# Shaping a nanobody against a tRNA methyltransferase

The target is a tRNA methyltransferase, possibly just one domain of it. The site is mainly a stretch of β-strand, bordered by a helix carrying positively charged side chains.

Target sequence: MQSIDLRGVTCPTNFVMAKLKLEDIEVGTTVEFLLDDGEPVKNVPRSLKDEGHKLLGLQERDGYYVLTLEKGAE

Starting nanobody: EVQLLESGGGEVQPGGSLRLSCAASGFTFSDEIMSWYRQAPGKQREWVSTIDDDGGTHYAESVKGRFTISRDNAKNTLYLQMSSLRAEDTAVYYCAKWNLSPDEDDSPYLSWGQGTLVTVKP

Computed backbone of the complex, before any changes:
Amino acid sequence: MQSIDLRGVTCPTNFVMAKLKLEDIEVGTTVEFLLDDGEPVKNVPRSLKDEGHKLLGLQERDGYYVLTLEKGAE
Amino acid sequence: EVQLLESGGGEVQPGGSLRLSCAASGFTFSDEIMSWYRQAPGKQREWVSTIDDDGGTHYAESVKGRFTISRDNAKNTLYLQMSSLRAEDTAVYYCAKWNLSPDEDDSPYLSWGQGTLVTVKP
């Protein structure tokens, strides 16, 4: 499972990076994103769902979150 | 107010089955992404399964083929049918609602039920 670390990247750049990484990932593939608390974990999952990706899980870690999603078809 | 109440937990033998329910209120159930999580003693809570607002279902690898998530929007109820249970499935199971609406900008990012205990005897 591919894990993409977006910690330390502010919105909207983190969302743009997520989109670019997902362009090279096959539909149906499960991917993890590491996100900072606050604006990133509020906005990135919602924006990725709006792009057609499937939200699977969100897990809190020590000071950050792991978003698990499945690459959707656009 | 969002309320999630899990039920259906209990003791089972290995290979057994249980059906968990989560009664939901305080929101438009059919509009929301719903998940099951579980937490074994001494471990972090882990994702088990998700059902989308359009009915799409997704499972953690450890439960694929054994667990089935479903929803009954008329009854505002989320289900988890568990089969072929193993000792490692012993945990408190939690129902969770995703808070993605702009009106839901407050932490936490998931709303949780109280949990229901599933014990698979050794």

Every structure and outcome here is computed rather than measured. Residues are numbered sequentially along each chain, not by an antibody scheme. Each candidate makes replacements in the parent, the best binder so far.

## The central strand and its flanks

Q: What does W98V, in CDR3, do?

A: Predicted affinity falls sharply. The tryptophan lies across target L55, L56, G57, L58 and L67, whereas valine yields no reliable pose. It is probably too small to cover this hydrophobic patch.

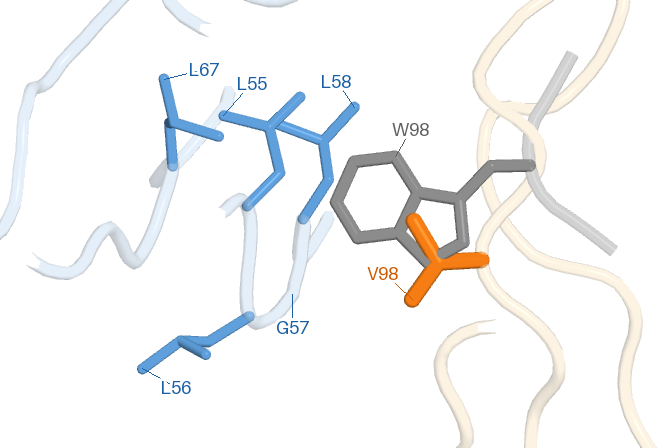
W98V, with the old side chain in gray, the new one in orange, and target L55 through L58 and L67 in blue. In every panel, a dashed line is a polar contact in that particular model; the text follows the consensus of the predictions, so the two can differ.

Q: How does D53E, in CDR2, fare?

A: It ranks higher and becomes the parent. Both acids form a salt bridge with target K49, though glutamate's extra reach may ease the pairing. Meanwhile, binder D105 switches its salt bridge from target R46 to K42, and binder D54 loses its bridge to target K54.

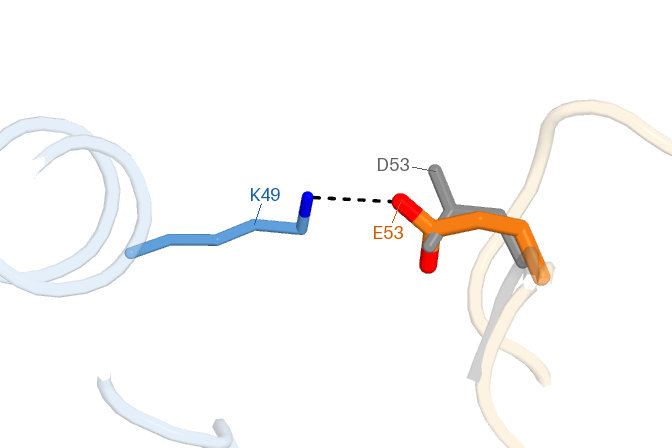
D53E beside target K49.

Q: What follows from I33W, in CDR1?

A: It is computed to be strongly unfavorable. Isoleucine rests against target K49 and L55, but with tryptophan the binder cannot be placed confidently, suggesting too little room for the rings.

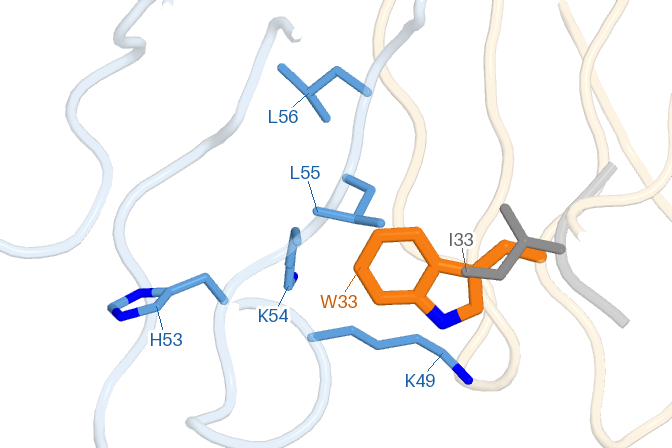
I33W with target K49 and H53 through L56.

Q: What about I33L together with Y109F, in CDR3?

A: This candidate ranks far lower. Leucine keeps the contacts with target K49 and L55. Phenylalanine still meets target V41, K42, L58 and Y65, but lacks the hydroxyl that hydrogen-bonds to target D37. Either replacement could be responsible.

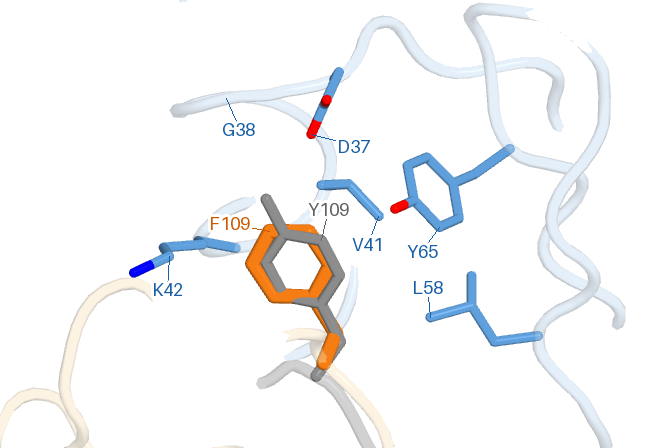
Y109F among target D37, V41, K42, L58 and Y65.

Q: How does I33V fare when paired with E104R, in CDR3?

A: The pair is predicted to diminish binding. The shorter valine still reaches target K49 but loses target L55. Binder position 104 makes no lasting contact in either form, so lost packing is a plausible cause, although the charge reversal could also matter.

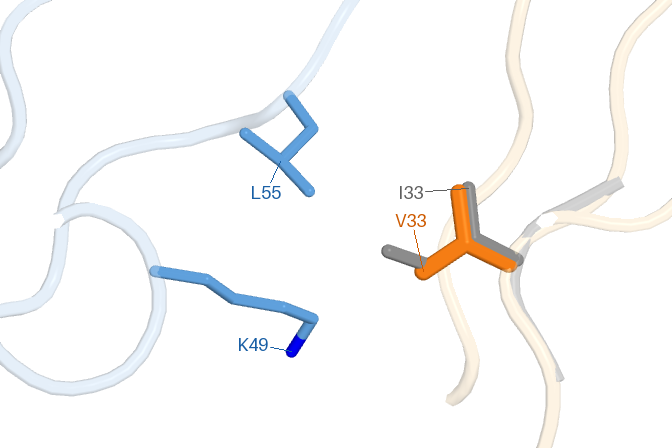
I33V next to target K49 and L55.

Q: And I33L combined with D105S, in CDR3?

A: Predicted affinity falls. Leucine retains isoleucine's partners, while serine trades the salt bridge to target K42 for a backbone hydrogen bond. The missing charge and leucine's different branching cannot be separated here.

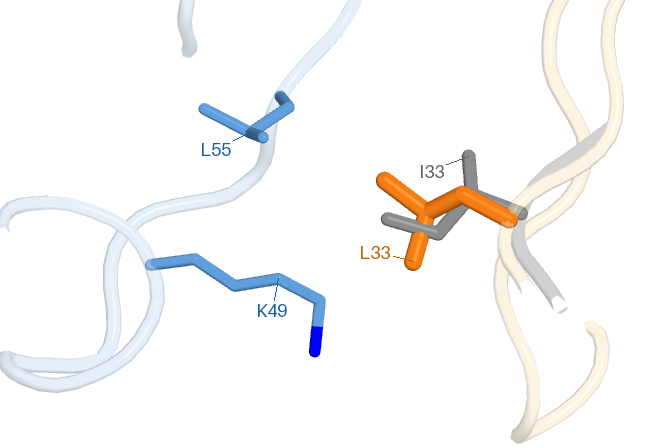
I33L next to target K49 and L55.

Q: What does Y109F do alone?

A: It ranks far lower, so it needs no help from I33L to cause a large drop. The hydrogen bond to target D37 disappears, as do the ring's packing and binder D105's salt bridge with target K42. In this parent, the hydroxyl seems to help seat the loop.

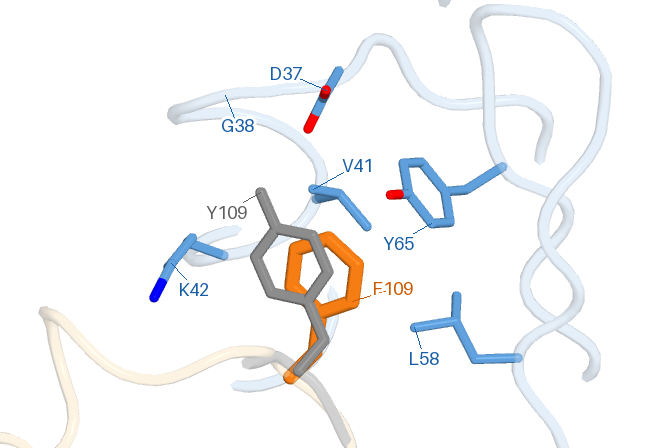
Y109F with target D37, G38, V41, K42, L58 and Y65.

Q: How does S35Y, in CDR1, compare with the parent?

A: It is computed to be unfavorable. Serine only grazes target L56, while tyrosine presses against it and hydrogen-bonds to the backbone of target L55. However, binder T50 and W98 both lose their packing with target L56, so the ring may gain contacts by crowding its neighbors.

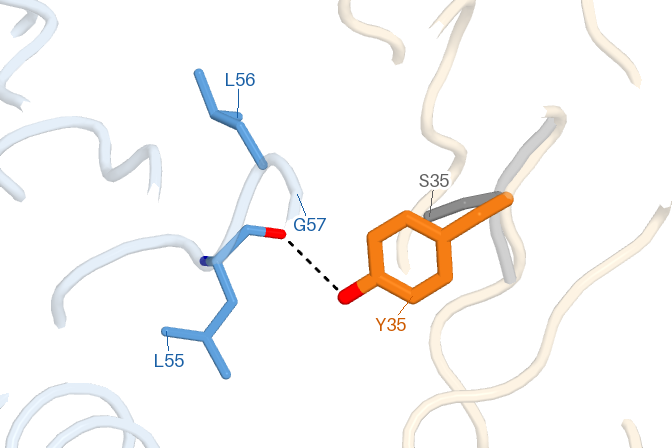
S35Y along target L55, L56 and G57.

## The lysine rim and the leucine patch

Q: What is the effect of G56D, in CDR2?

A: Predicted affinity rises, and the replacement is carried forward with D53E. Glycine has no stable partner, whereas aspartate forms a salt bridge with target K54, a likely source of the gain. Binder P102 also settles against target R46.

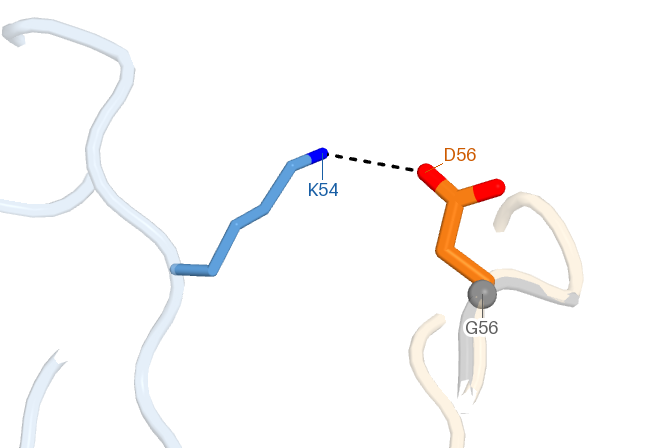
G56D beside target K54.

Q: Where does W98L rank?

A: Far lower than the parent. Leucine holds on to target L55 and L58 but gives up target L56, G57 and L67. New framework contacts with target Q59 and R61 do not compensate. Hydrophobicity alone appears insufficient without a suitable shape.

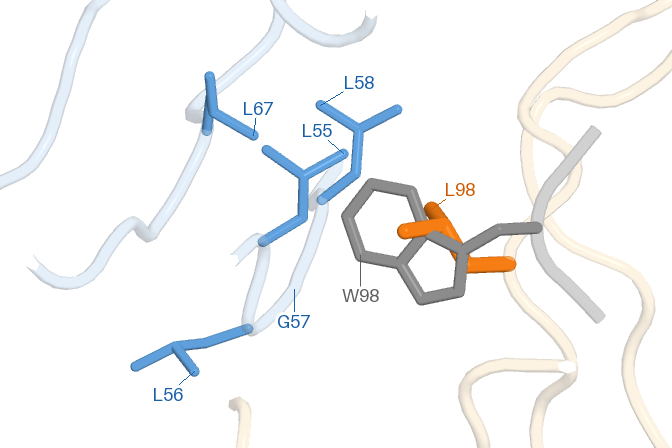
W98L over target L55 through L58 and L67.

Q: What happens with L100D, in CDR3?

A: Predicted affinity is essentially unchanged, and the parent stays. Leucine lies against target K49 and L55, while aspartate merely brushes the lysine. Binder I33's packing and E53's salt bridge are lost, perhaps offset by new framework contacts with target Q59 and R61.

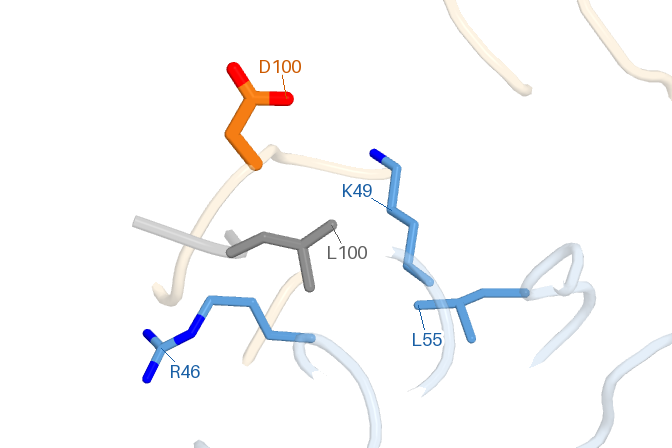
L100D near target R46, K49 and L55.

Q: How does E53W fare?

A: It is predicted to diminish binding greatly. Tryptophan leans on target K49 but cannot pair with its charge. Since the previous candidate loses the same bridge at no net cost, the ring's bulk may contribute too.

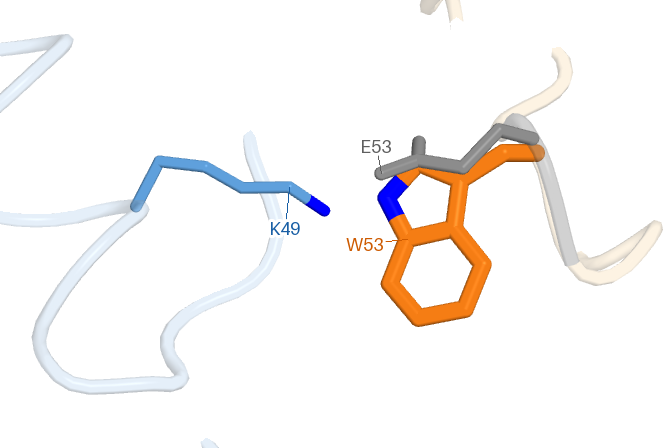
E53W beside target K49.

## The strand's backbone and the packing around it

Q: What does L110F, in CDR3, do?

A: Predicted affinity falls steeply. Both side chains contact target L58, so the local picture explains little. Binder H58, P102 and D105 lose interactions with target E70, R46 and K42, respectively, hinting that the larger ring shifts the binder.

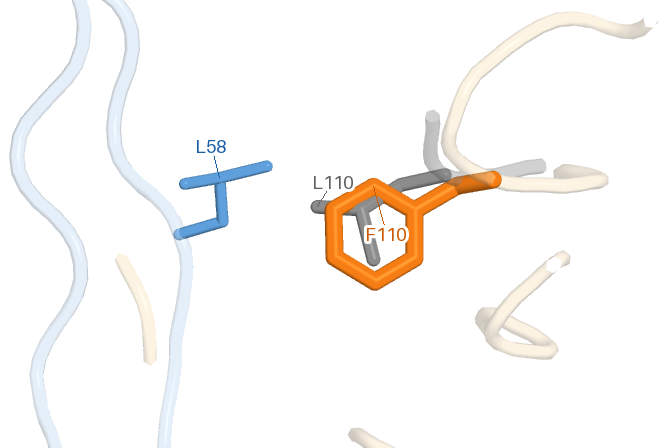
L110F against target L58.

Q: What comes of making W98F and L110S together?

A: The pair is predicted to boost binding, and this candidate becomes the parent. Phenylalanine covers target L55, G57 and L58, while serine exchanges packing on target L58 for a hydrogen bond to its backbone. Binder S35 gains a bond to the backbone of target L56 as binder W47 loses one. Binder I33 loses its packing, and the framework gains some on target Q59 and R61. The smaller residues may let the binder reseat along the strand, but neither can be credited alone.

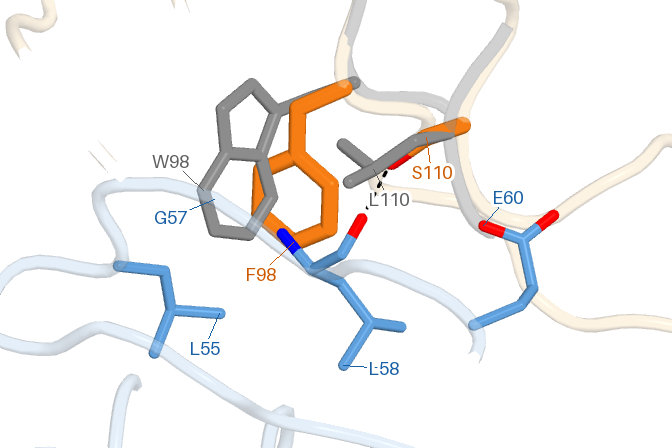
W98F and L110S, with the old binder laid onto the new pose, near target L55, G57, L58 and E60.

Q: How does S35A affect this parent?

A: The candidate ranks lower. Alanine cannot make serine's hydrogen bond to the backbone of target L56 and hardly reaches that residue, which suggests the small hydroxyl is useful.

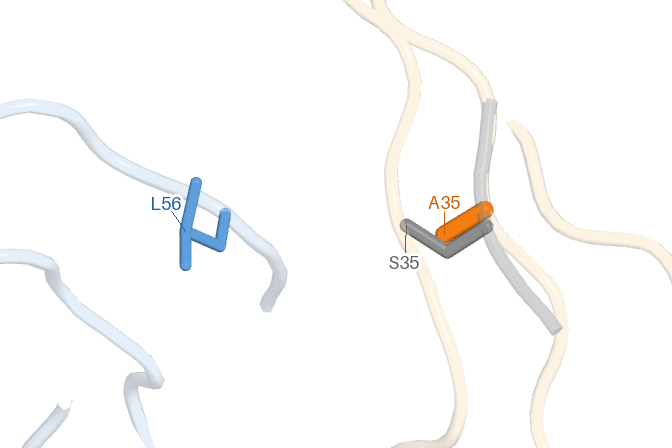
S35A beside target L56.

Q: What about F98V with L100K?

A: The combination is computed to be unfavorable. Valine keeps only target G57, and binder Y109 loses its packing with target V41 and L58. Lysine adds a backbone hydrogen bond to target K49, which leucine only skims. Thinner hydrophobic coverage would fit the W98V result, though lysine's share is unknown.

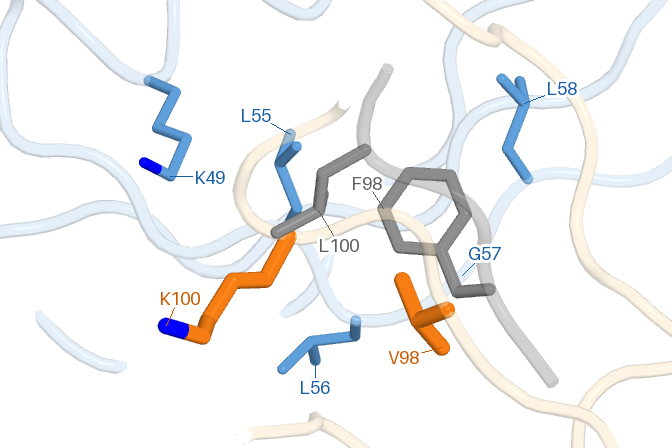
F98V and L100K with target K49 and L55 through L58.

Q: How do T57I, in CDR2, and S110N fare together?

A: They rank far lower. Asparagine preserves the bond to the backbone of target L58 and adds packing, and binder position 57 has no steady partner either way. Binder R45 loses a backbone hydrogen bond to target Q59, but the contacts do not clearly explain so large a drop.

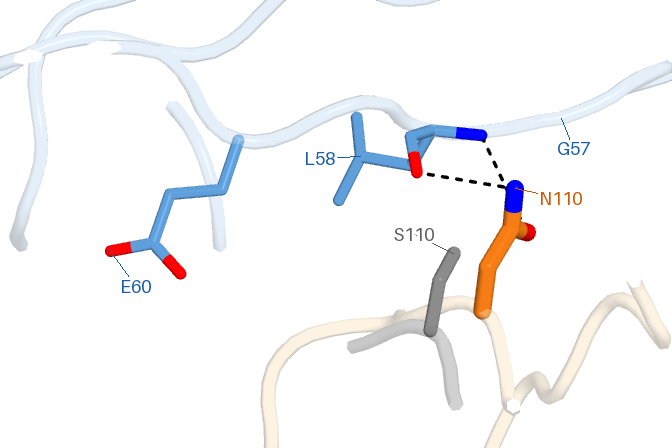
S110N near target G57, L58 and E60.

Q: What is the effect of T50P, in CDR2?

A: Predicted affinity falls sharply. Proline still touches target L56 but cannot donate threonine's hydrogen bond to its backbone. Binder S110 also loses its bond to target L58, so the rigid proline may disturb the wider alignment.

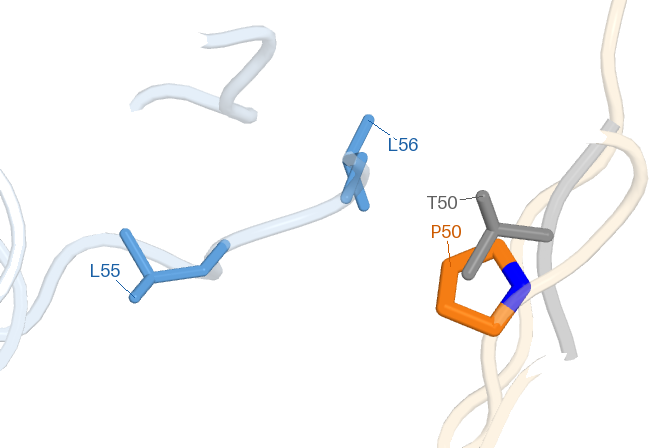
T50P beside target L55 and L56.

Q: What happens when F98M is combined with Y109G?

A: The candidate ranks about level, and the parent is kept. Methionine covers target L55, L56 and G57, letting go of target L58. Glycine gives up most of tyrosine's contact with target V41, L58 and Y65. New contacts may compensate: binder P108, L100 and E53 engage target V41, L55 and K49, respectively. Y109 already lacks its bond to target D37 in this parent, which may make it easier to replace.

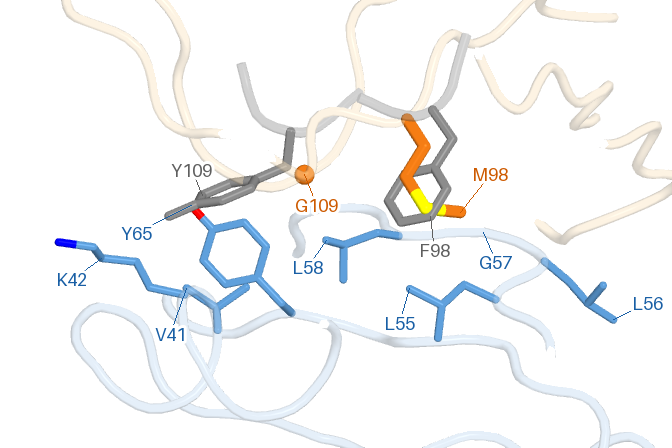
F98M and Y109G with target V41, K42, L55 through L58 and Y65.

## The whole interface

The best design carries D53E, G56D, W98F and L110S. It ranks far higher than the start, and its interface is predicted with confidence.

Final sequence: EVQLLESGGGEVQPGGSLRLSCAASGFTFSDEIMSWYRQAPGKQREWVSTIDEDGDTHYAESVKGRFTISRDNAKNTLYLQMSSLRAEDTAVYYCAKFNLSPDEDDSPYSSWGQGTLVTVKP

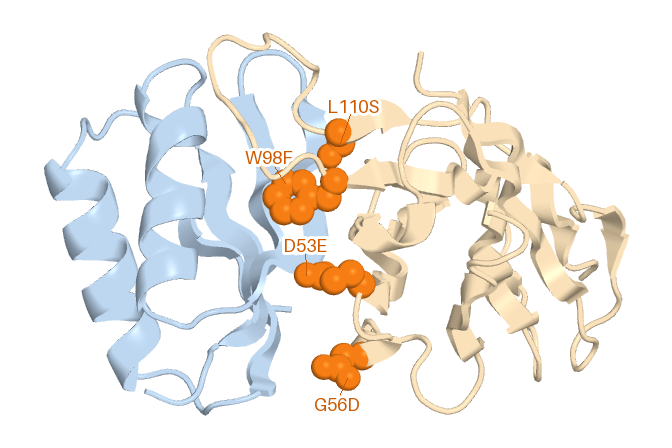
The final complex, with the target in pale blue, the binder in pale orange and side chains that differ from the start as orange spheres.

The predictions favor a binder that hydrogen-bonds to the target strand's backbone. Binder S35 and T50 do so at target L56, and binder Y37 and S110 at target L58. Small hydroxyl side chains appear to suit positions 35, 50 and 110, although S110 arrives only alongside F98. Binder Q44, R45, W47, H58 and W112 extend the modelled interface but are never varied.

Over the target's leucine patch, the predictions favor a broad hydrophobic side chain at binder position 98: tryptophan, or phenylalanine paired with S110, with methionine tolerated in one combination. Acids are favored at binder positions 53 and 56, near target K49 and K54, even though their salt bridges do not persist in the final model. Binder position 109 depends on context: tyrosine far outranks phenylalanine while it reaches target D37, yet glycine is later tolerated with M98.

The predictions argue against valine or leucine at binder position 98, bulky rings at 33, 35, 53 or 110, and removing the hydroxyls through S35A or T50P.